# Fitting a minibinder to a helical surface of RsgA

How do you cover an oily patch of protein that has charged side chains running through it? Burying carbon is usually favorable, but taking water away from a charge is costly unless a new partner replaces it. This site on the CP-type G domain of RsgA, the small ribosomal subunit biogenesis GTPase of Clostridium botulinum, poses that problem.

Target sequence: RSELFRPAVANVTQALVVFSFKNPDINIDLLNKFLLLCEYNNLKAIVCFNKMDLVNKEDYKDIISMIEQAGYDIIFLNAKEERNMDIIKKLIKDNVTVFCGPSGVGKSTMLNKIIGKETMITGNISEKLKRGKHTTRHSELIYVDEGLLVDTPGFSSL

Starting minibinder, 72 residues: QNKLKAMKAFLELIKAIALMRRGLINKDDFRKIAEDYVKMYSKRTDGGEEEKEKEIKEFRETFEEIVKRFGQ

The predicted pose of the binder on its target:
């Protein structure tokens, strides 16, 4: 198995839990399960809501407030338009970071914007890292220059 | 509504895992919180009863695994 982290990056672990409120619609039960997975594995969870151009944030204020009151940091972004991606780049720098979230929320777009000229590399990474296995059906492997690539186990490991 | 109430209960359950891992609550305290979540989840009407029963079973199995790993 390839290394999950670079030797110079030690022991700081966090997870970016990426959802969108629309396209796809947020699945609250799935979000809860990702947050549980992070806690079970002692990962600091940071909630990212992508595609903020599609919604009025006020329409989701109760969900947002509950997540904040539970103590999670939230980042609102539009990865395609590179809105607030600087925040993500700063979080990843010098940290061990796992990306997780359902299909279609824009994780690949975020990766492409983080690593820059990586359309060809993302294609290769996607093929090499694709997990067709049942235990990772809502998870993807994500590698970033200054972060740790971690295979996120499926919920069956809980 | 019921969906939001269940979300709040689940987030409190996640907090309870952290407390149990730190030794601030015991496994019996966690189990009570977990059962409160299951009761809240069972009151939901936004899915089929068979799917709900399956999810409840999976929740209980998951919660016992958490107790096995972090329970005092």
């Amino acid at each position: 198995r390839s290394e999950l982290f670079r030797p110079a990056v030690a022991n700081v672990t966090q997870a970016l839990v990426v959802f969108s409120f629309k396209n796809p619609d947020i699945n609250i039960d799935l979000l809860n399960k990702f947050l549980l997975l992070c806690e079970y594995n002692n990962l600091k969870a940071i909630v990212c809501f992508n595609k903020m151009d599609l919604v009025n944030k006020e329409d989701y204020k109760d969900i947002i407030s509950m997540i904040e009151q539970a103590g999670y940091d939230i980042i609102f972004l539009n990865a395609k338009e590179e809105r607030n991606m600087d925040i993500i780049k700063k979080l990843i720098k010098d940290n061990v970071t796992v990306f997780c979230g359902p299909s279609g929320v824009g994780k690949s777009t975020m990766l492409n914007k983080i690593i820059g000229k990586e359309t060809m590399i993302t294609g290769n990474i996607s093929e090499k890292l694709k997990r067709g296995k049942h235990t990772t059906r809502h998870s993807e492997l994500i590698y970033v220059d200054e972060g740790l690539l971690v295979d996120t186990p499926g919920f069956s490991s809980l | 509504q019921n969906k939001l109430k269940a979300m709040k209960a689940f987030l409190e359950l996640i907090k309870a895992i952290a407390l149990m891992r730190r030794g601030l609550i015991n496994k019996d305290d966690f189990r009570k919180i977990a059962e409160d979540y299951v009761k809240m989840y069972s009151k939901r009407t936004d899915g089929g009863e068979e799917e709900k029963e399956k999810e409840i079973k999976e929740f209980r199995e998951t919660f016992e695994e958490i107790v096995k790993r972090f329970g005092q």

The structures here are all computed, so every effect on binding is a prediction, not a measurement. Each variant is built from the best design so far, called the parent. Changes always refer to binder residues, and target residues are marked as such.

## I14Q and R69S

I14, in binder helix 1, lies against target L35, L36 and E39. R69, in helix 3, rests on target Y40 and hydrogen bonds to its backbone. Together, the changes are predicted to reduce affinity sharply.

No reliable bound arrangement emerges. Burying a polar glutamine among leucines is plausibly costly, but so is losing arginine's reach.

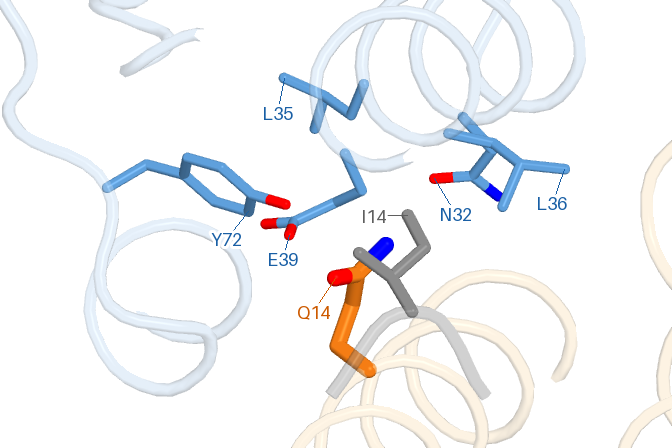
I14Q near target L35, L36 and E39, with the old side chain gray, the new one orange and target residues blue. The close-ups each come from a single predicted structure, whose polar contacts are dashed; the text goes by what most predictions agree on, which may be fewer bonds.

## F10N and I17R

Both changes fall in helix 1, where F10 contacts target N32 and L36, and I17 meets target E39. The predicted outcome is a steep decline in binding.

The binder's placement becomes uncertain. Two hydrophobic side chains turn polar at once, which probably weakens the helix's binding face.

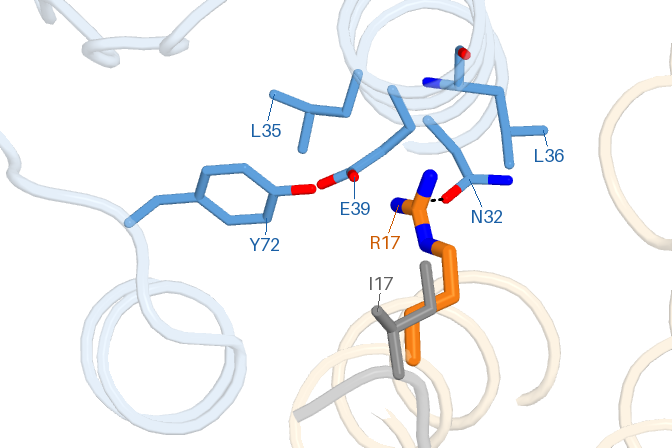
I17R near target L35, L36 and E39, with the old binder laid onto the new pose.

## I17K and F59Q

I17 sits against target E39, while F59 in helix 3 only grazes target K33. If I had to sum up the prediction for this pair, it'd be much worse.

Again there is no trustworthy complex. A lysine near a glutamate does not guarantee a useful salt bridge, and removing F59 may also disturb the binder's own fold.

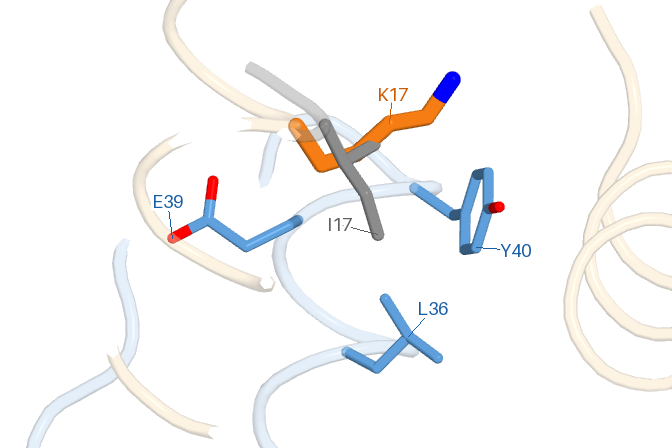
I17K beside target L36, E39 and Y40.

## F10Y and I17L

F10 covers target N32 and L36, and I17 touches target E39. After these changes, predicted binding is better than the parent's, making this the new parent.

Y10 keeps the ring's contacts, while L17 reaches target Y40 as well as E39. Binder A18, R21 and I66 gain packing against target E39, N42 and L36, respectively, although R21 loses its hydrogen bond to the target E39 backbone. A snugger fit is the likely reason, with neither change separately creditable.

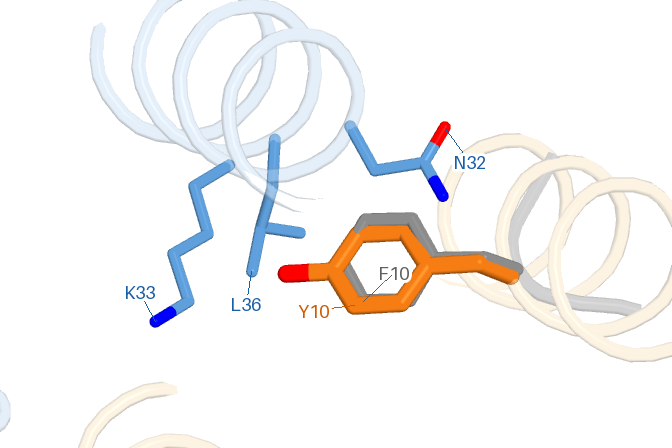
F10Y beside target N32, K33 and L36.

## E65I

E65, in helix 3, hydrogen bonds to target Y40. The E65I variant is a keeper: it is predicted to bind better and becomes the parent.

I65 nestles against target L4 and Y40, and binder R21 recovers its backbone hydrogen bond. Isoleucine may suit this spot because it offers packing without the cost of partly burying a charge.

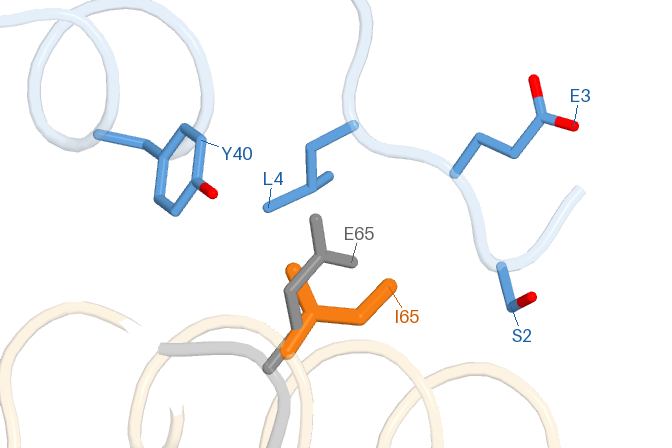
E65I among target S2, E3, L4 and Y40.

## K8L and E61S

K8, in helix 1, leans on target M66, while E61 in helix 3 has no lasting target contact. Compared with the parent, the pair is predicted to reduce affinity slightly.

L8 only brushes target M66, though binder F59 and T62 pick up target K33 and L158. Lysine's long stem may reach the methionine better than branched leucine does.

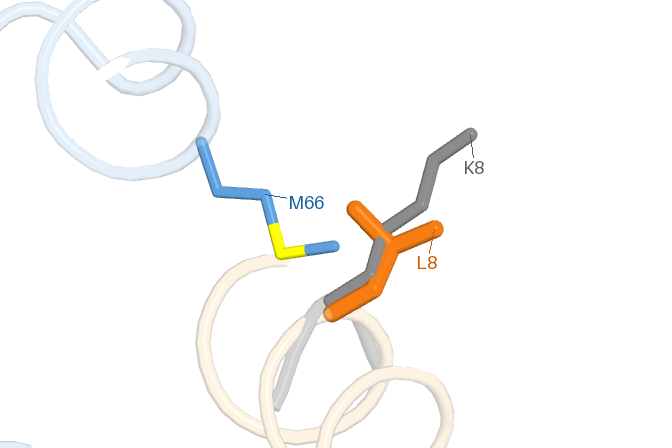
K8L next to target M66.

## R21Y and E58W

R21, in helix 1, forms a salt bridge with target E39 and hydrogen bonds to that residue's backbone and to target N42. E58, in helix 3, skims target K33. Changing both brings a large decline in predicted binding.

No convincing pose remains. Tyrosine cannot replace the salt bridge, a likely cost, although the bulky tryptophan may contribute.

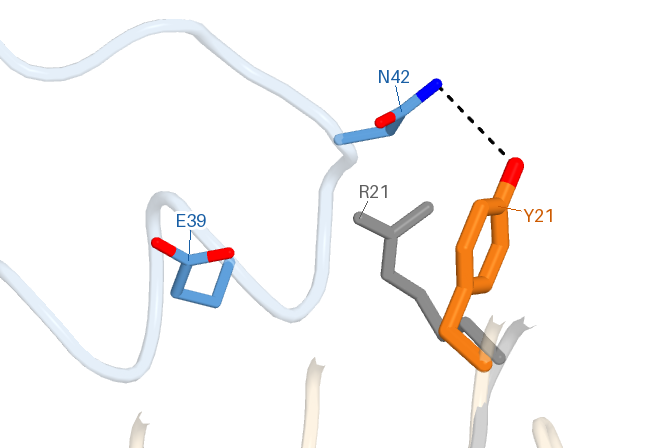
R21Y beside target E39 and N42.

## Y10L and I65H

Y10 rests on target N32 and L36, and I65 on target L4 and Y40. My short verdict on the modelled binding: far worse.

L10 keeps target N32 but loses L36, which binder I66 also releases. H65 touches and hydrogen bonds to target Y40 but gives up target L4. Thinner hydrophobic coverage probably outweighs the new bond.

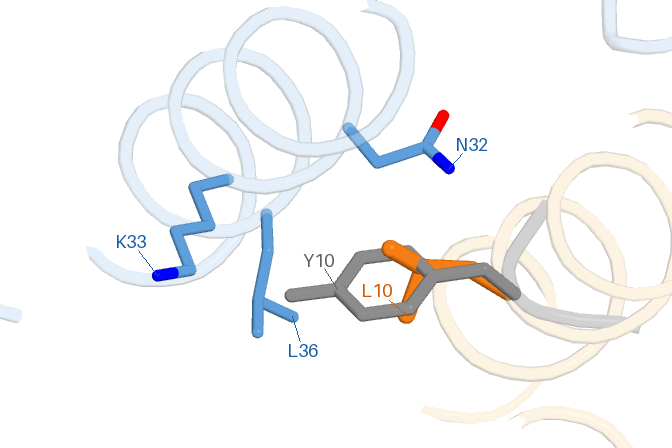
Y10L beside target N32, K33 and L36.

## I33V

I33 sits in helix 2, with no persistent target contact. With valine there, predicted binding is on par with that of the parent, which stays.

V33 also stays clear of the target. Contacts shuffle elsewhere, including binder I65 leaving target Y40, with no evident net cost.

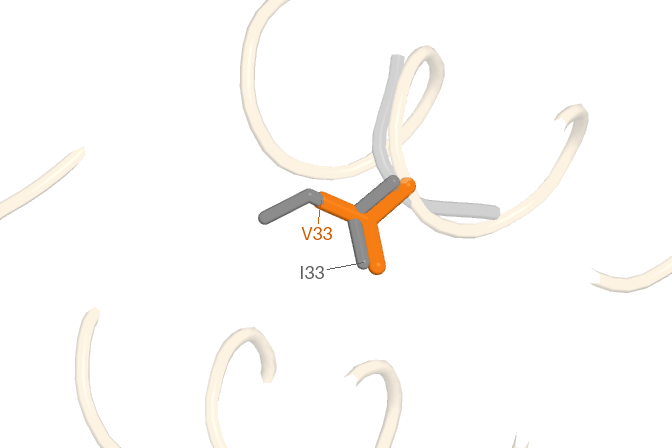
I33V, with no target residue close enough to draw.

## A18H and I65W

A18, in helix 1, touches target E39, and I65 contacts target L4 and Y40. This variant is one to drop, as it is expected to bind worse.

H18 hydrogen bonds to target E39. W65 spreads over target S2, L4, F5, L37 and Y40, hydrogen bonding to the serine. But the binder shifts, and its M7, L11 and I14 lose target I63, M66 and L35, respectively. The added bulk may unseat helix 1.

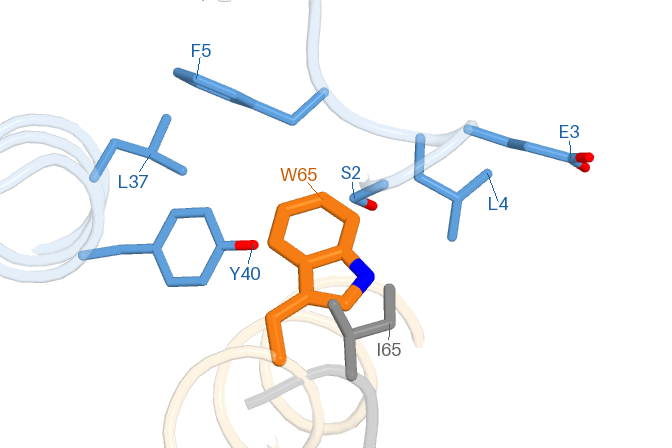
I65W among target S2, L4, F5, L37 and Y40.

## Y10L and F70L

Y10 contacts target N32 and L36, while F70 in helix 3 meets target Y40. Replacing both rings with leucine is predicted to weaken binding greatly.

The complex is too uncertain to read contacts from. Leucine is hydrophobic too, so ring size and shape probably matter at one or both positions.

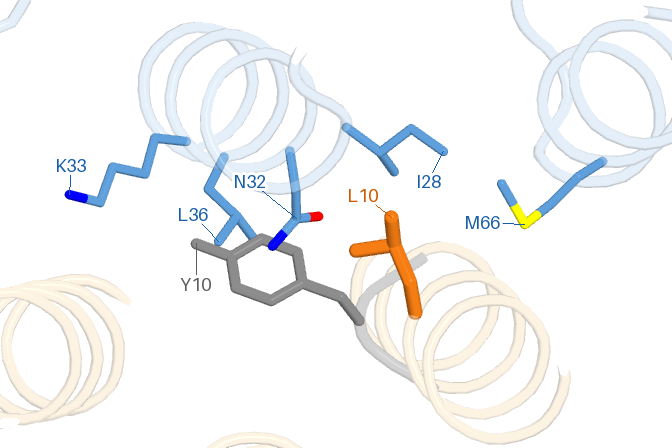
Y10L near target I28, N32, K33, L36 and M66.

## L17M and R44K

L17 lies against target E39 and Y40, and the loop residue R44 forms a salt bridge with target D29. The computed result of changing both is a decline in binding.

M17 adds target L36 and K44 keeps the bridge, but binder R21 loses hold of target N42. That loss may matter, though the contacts offer no clear explanation.

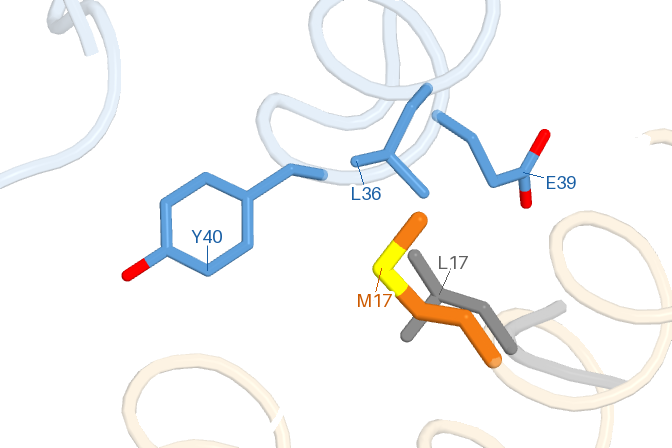
L17M beside target L36, E39 and Y40.

## K8R and R21K

K8 touches target M66, and R21 links target E39 and N42. In a word, the prediction for this swap is better, though only slightly. It becomes the parent.

R8 still meets target M66, and K21 retains the salt bridge and both hydrogen bonds. Such similar contacts do not explain the small gain.

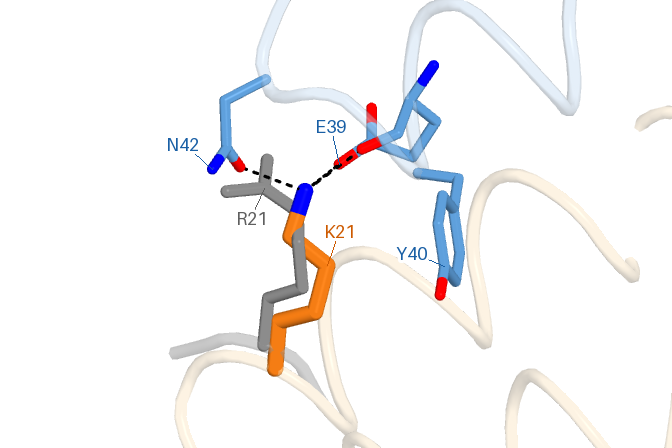
R21K beside target E39, Y40 and N42.

## R8K and E49D

R8 rests on target M66, while E49 in helix 3 has no regular target partner. Predicted binding after these changes about matches the parent's, so neither is kept.

K8 holds the same contact and D49 gains none. Position 8 appears to accept either long, basic side chain.

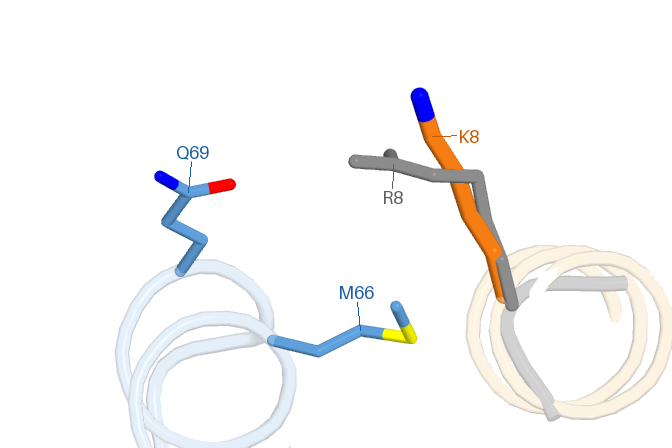
R8K near target M66 and Q69.

## M7H and Y41F

M7, in helix 1, nests among target I28, I63, M66 and I67. Y41, in helix 2, just reaches target D29. The variant brings no real gain or loss in predicted binding, and the parent stands.

H7 keeps target I28 and M66 and adds a hydrogen bond to target N32, perhaps offsetting the lost packing. F41 remains at the fringe.

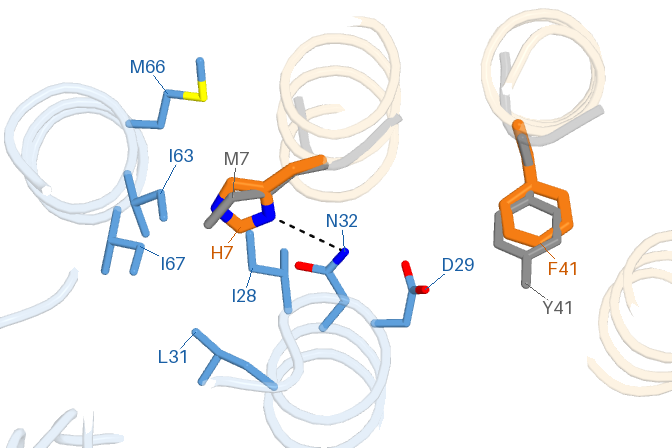
M7H and Y41F near target I28, D29, N32 and M66.

## Y41N

Y41 makes only glancing contact with target D29. Substituting asparagine is predicted to reduce affinity substantially.

N41 is just as peripheral, but binder E55 loses its salt bridge with target K33 and approaches the like-charged target D29. Binder M7 and A18 also lose packing. Since phenylalanine was tolerated alongside M7H, a ring here may brace the binder's shape.

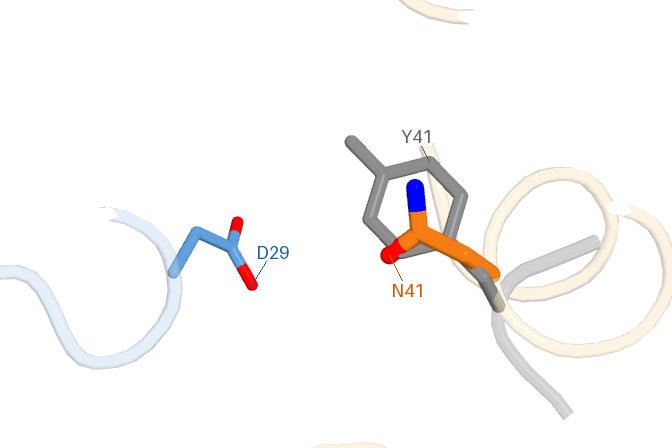
Y41N next to target D29.

## M7Q and Y10S

M7 contacts target I28, I63, M66 and I67, while Y10 spans target N32, K33 and L36. The modelled outcome of these changes is a severe decline in binding.

The binder adopts a different pose. Q7 retains only target I28, and S10 sits by target I28, D29 and N32, hydrogen bonding to the aspartate. Lost hydrophobic surface is the likely cause.

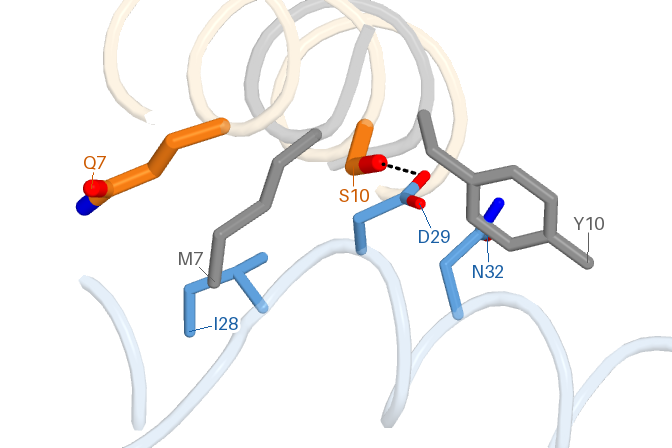
M7Q and Y10S near target I28, D29 and N32, with the old binder laid onto the new pose.

## What this target wants

The best design carries K8R, F10Y, I17L, R21K and E65I. It is predicted to bind far better than the start, with a confidently modelled interface.

Final sequence: QNKLKAMRAYLELIKALALMKRGLINKDDFRKIAEDYVKMYSKRTDGGEEEKEKEIKEFRETFEIIVKRFGQ

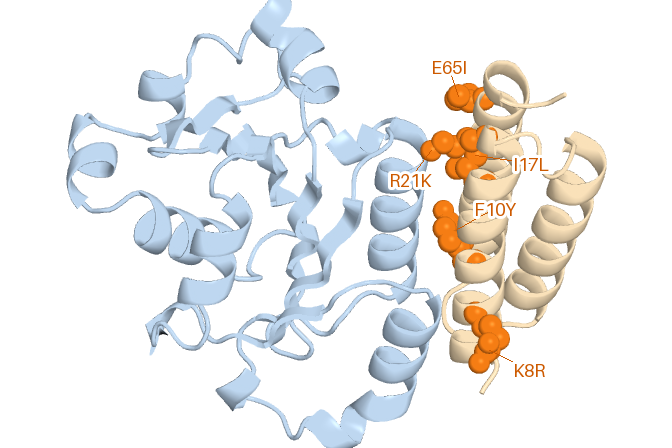
The final complex, with the target pale blue, the binder pale orange and side chains that differ from the start as orange spheres.

The predictions favor a largely hydrophobic face on helix 1. M7 and L11 cover the patch around target M66, while an aromatic ring at 10, I14 and L17 cover the target helix from N32 to Y40. On helix 3, they favor isoleucine over glutamate at 65, joining I66, R69 and F70 around target Y40.

Around that core, the favored designs pair charges: lysine or arginine at 21 with target E39, R44 with target D29, and E55 with target K33. They also keep a ring at binder position 41, although it hardly meets the target.

The predictions argue against removing the rings at 10 or 41, putting polar residues at 14 or 17, losing the positive charge at 21, and crowding 18 and 65 together. Except for position 41, these warnings rest on paired changes, so the blame for any one residue remains an inference.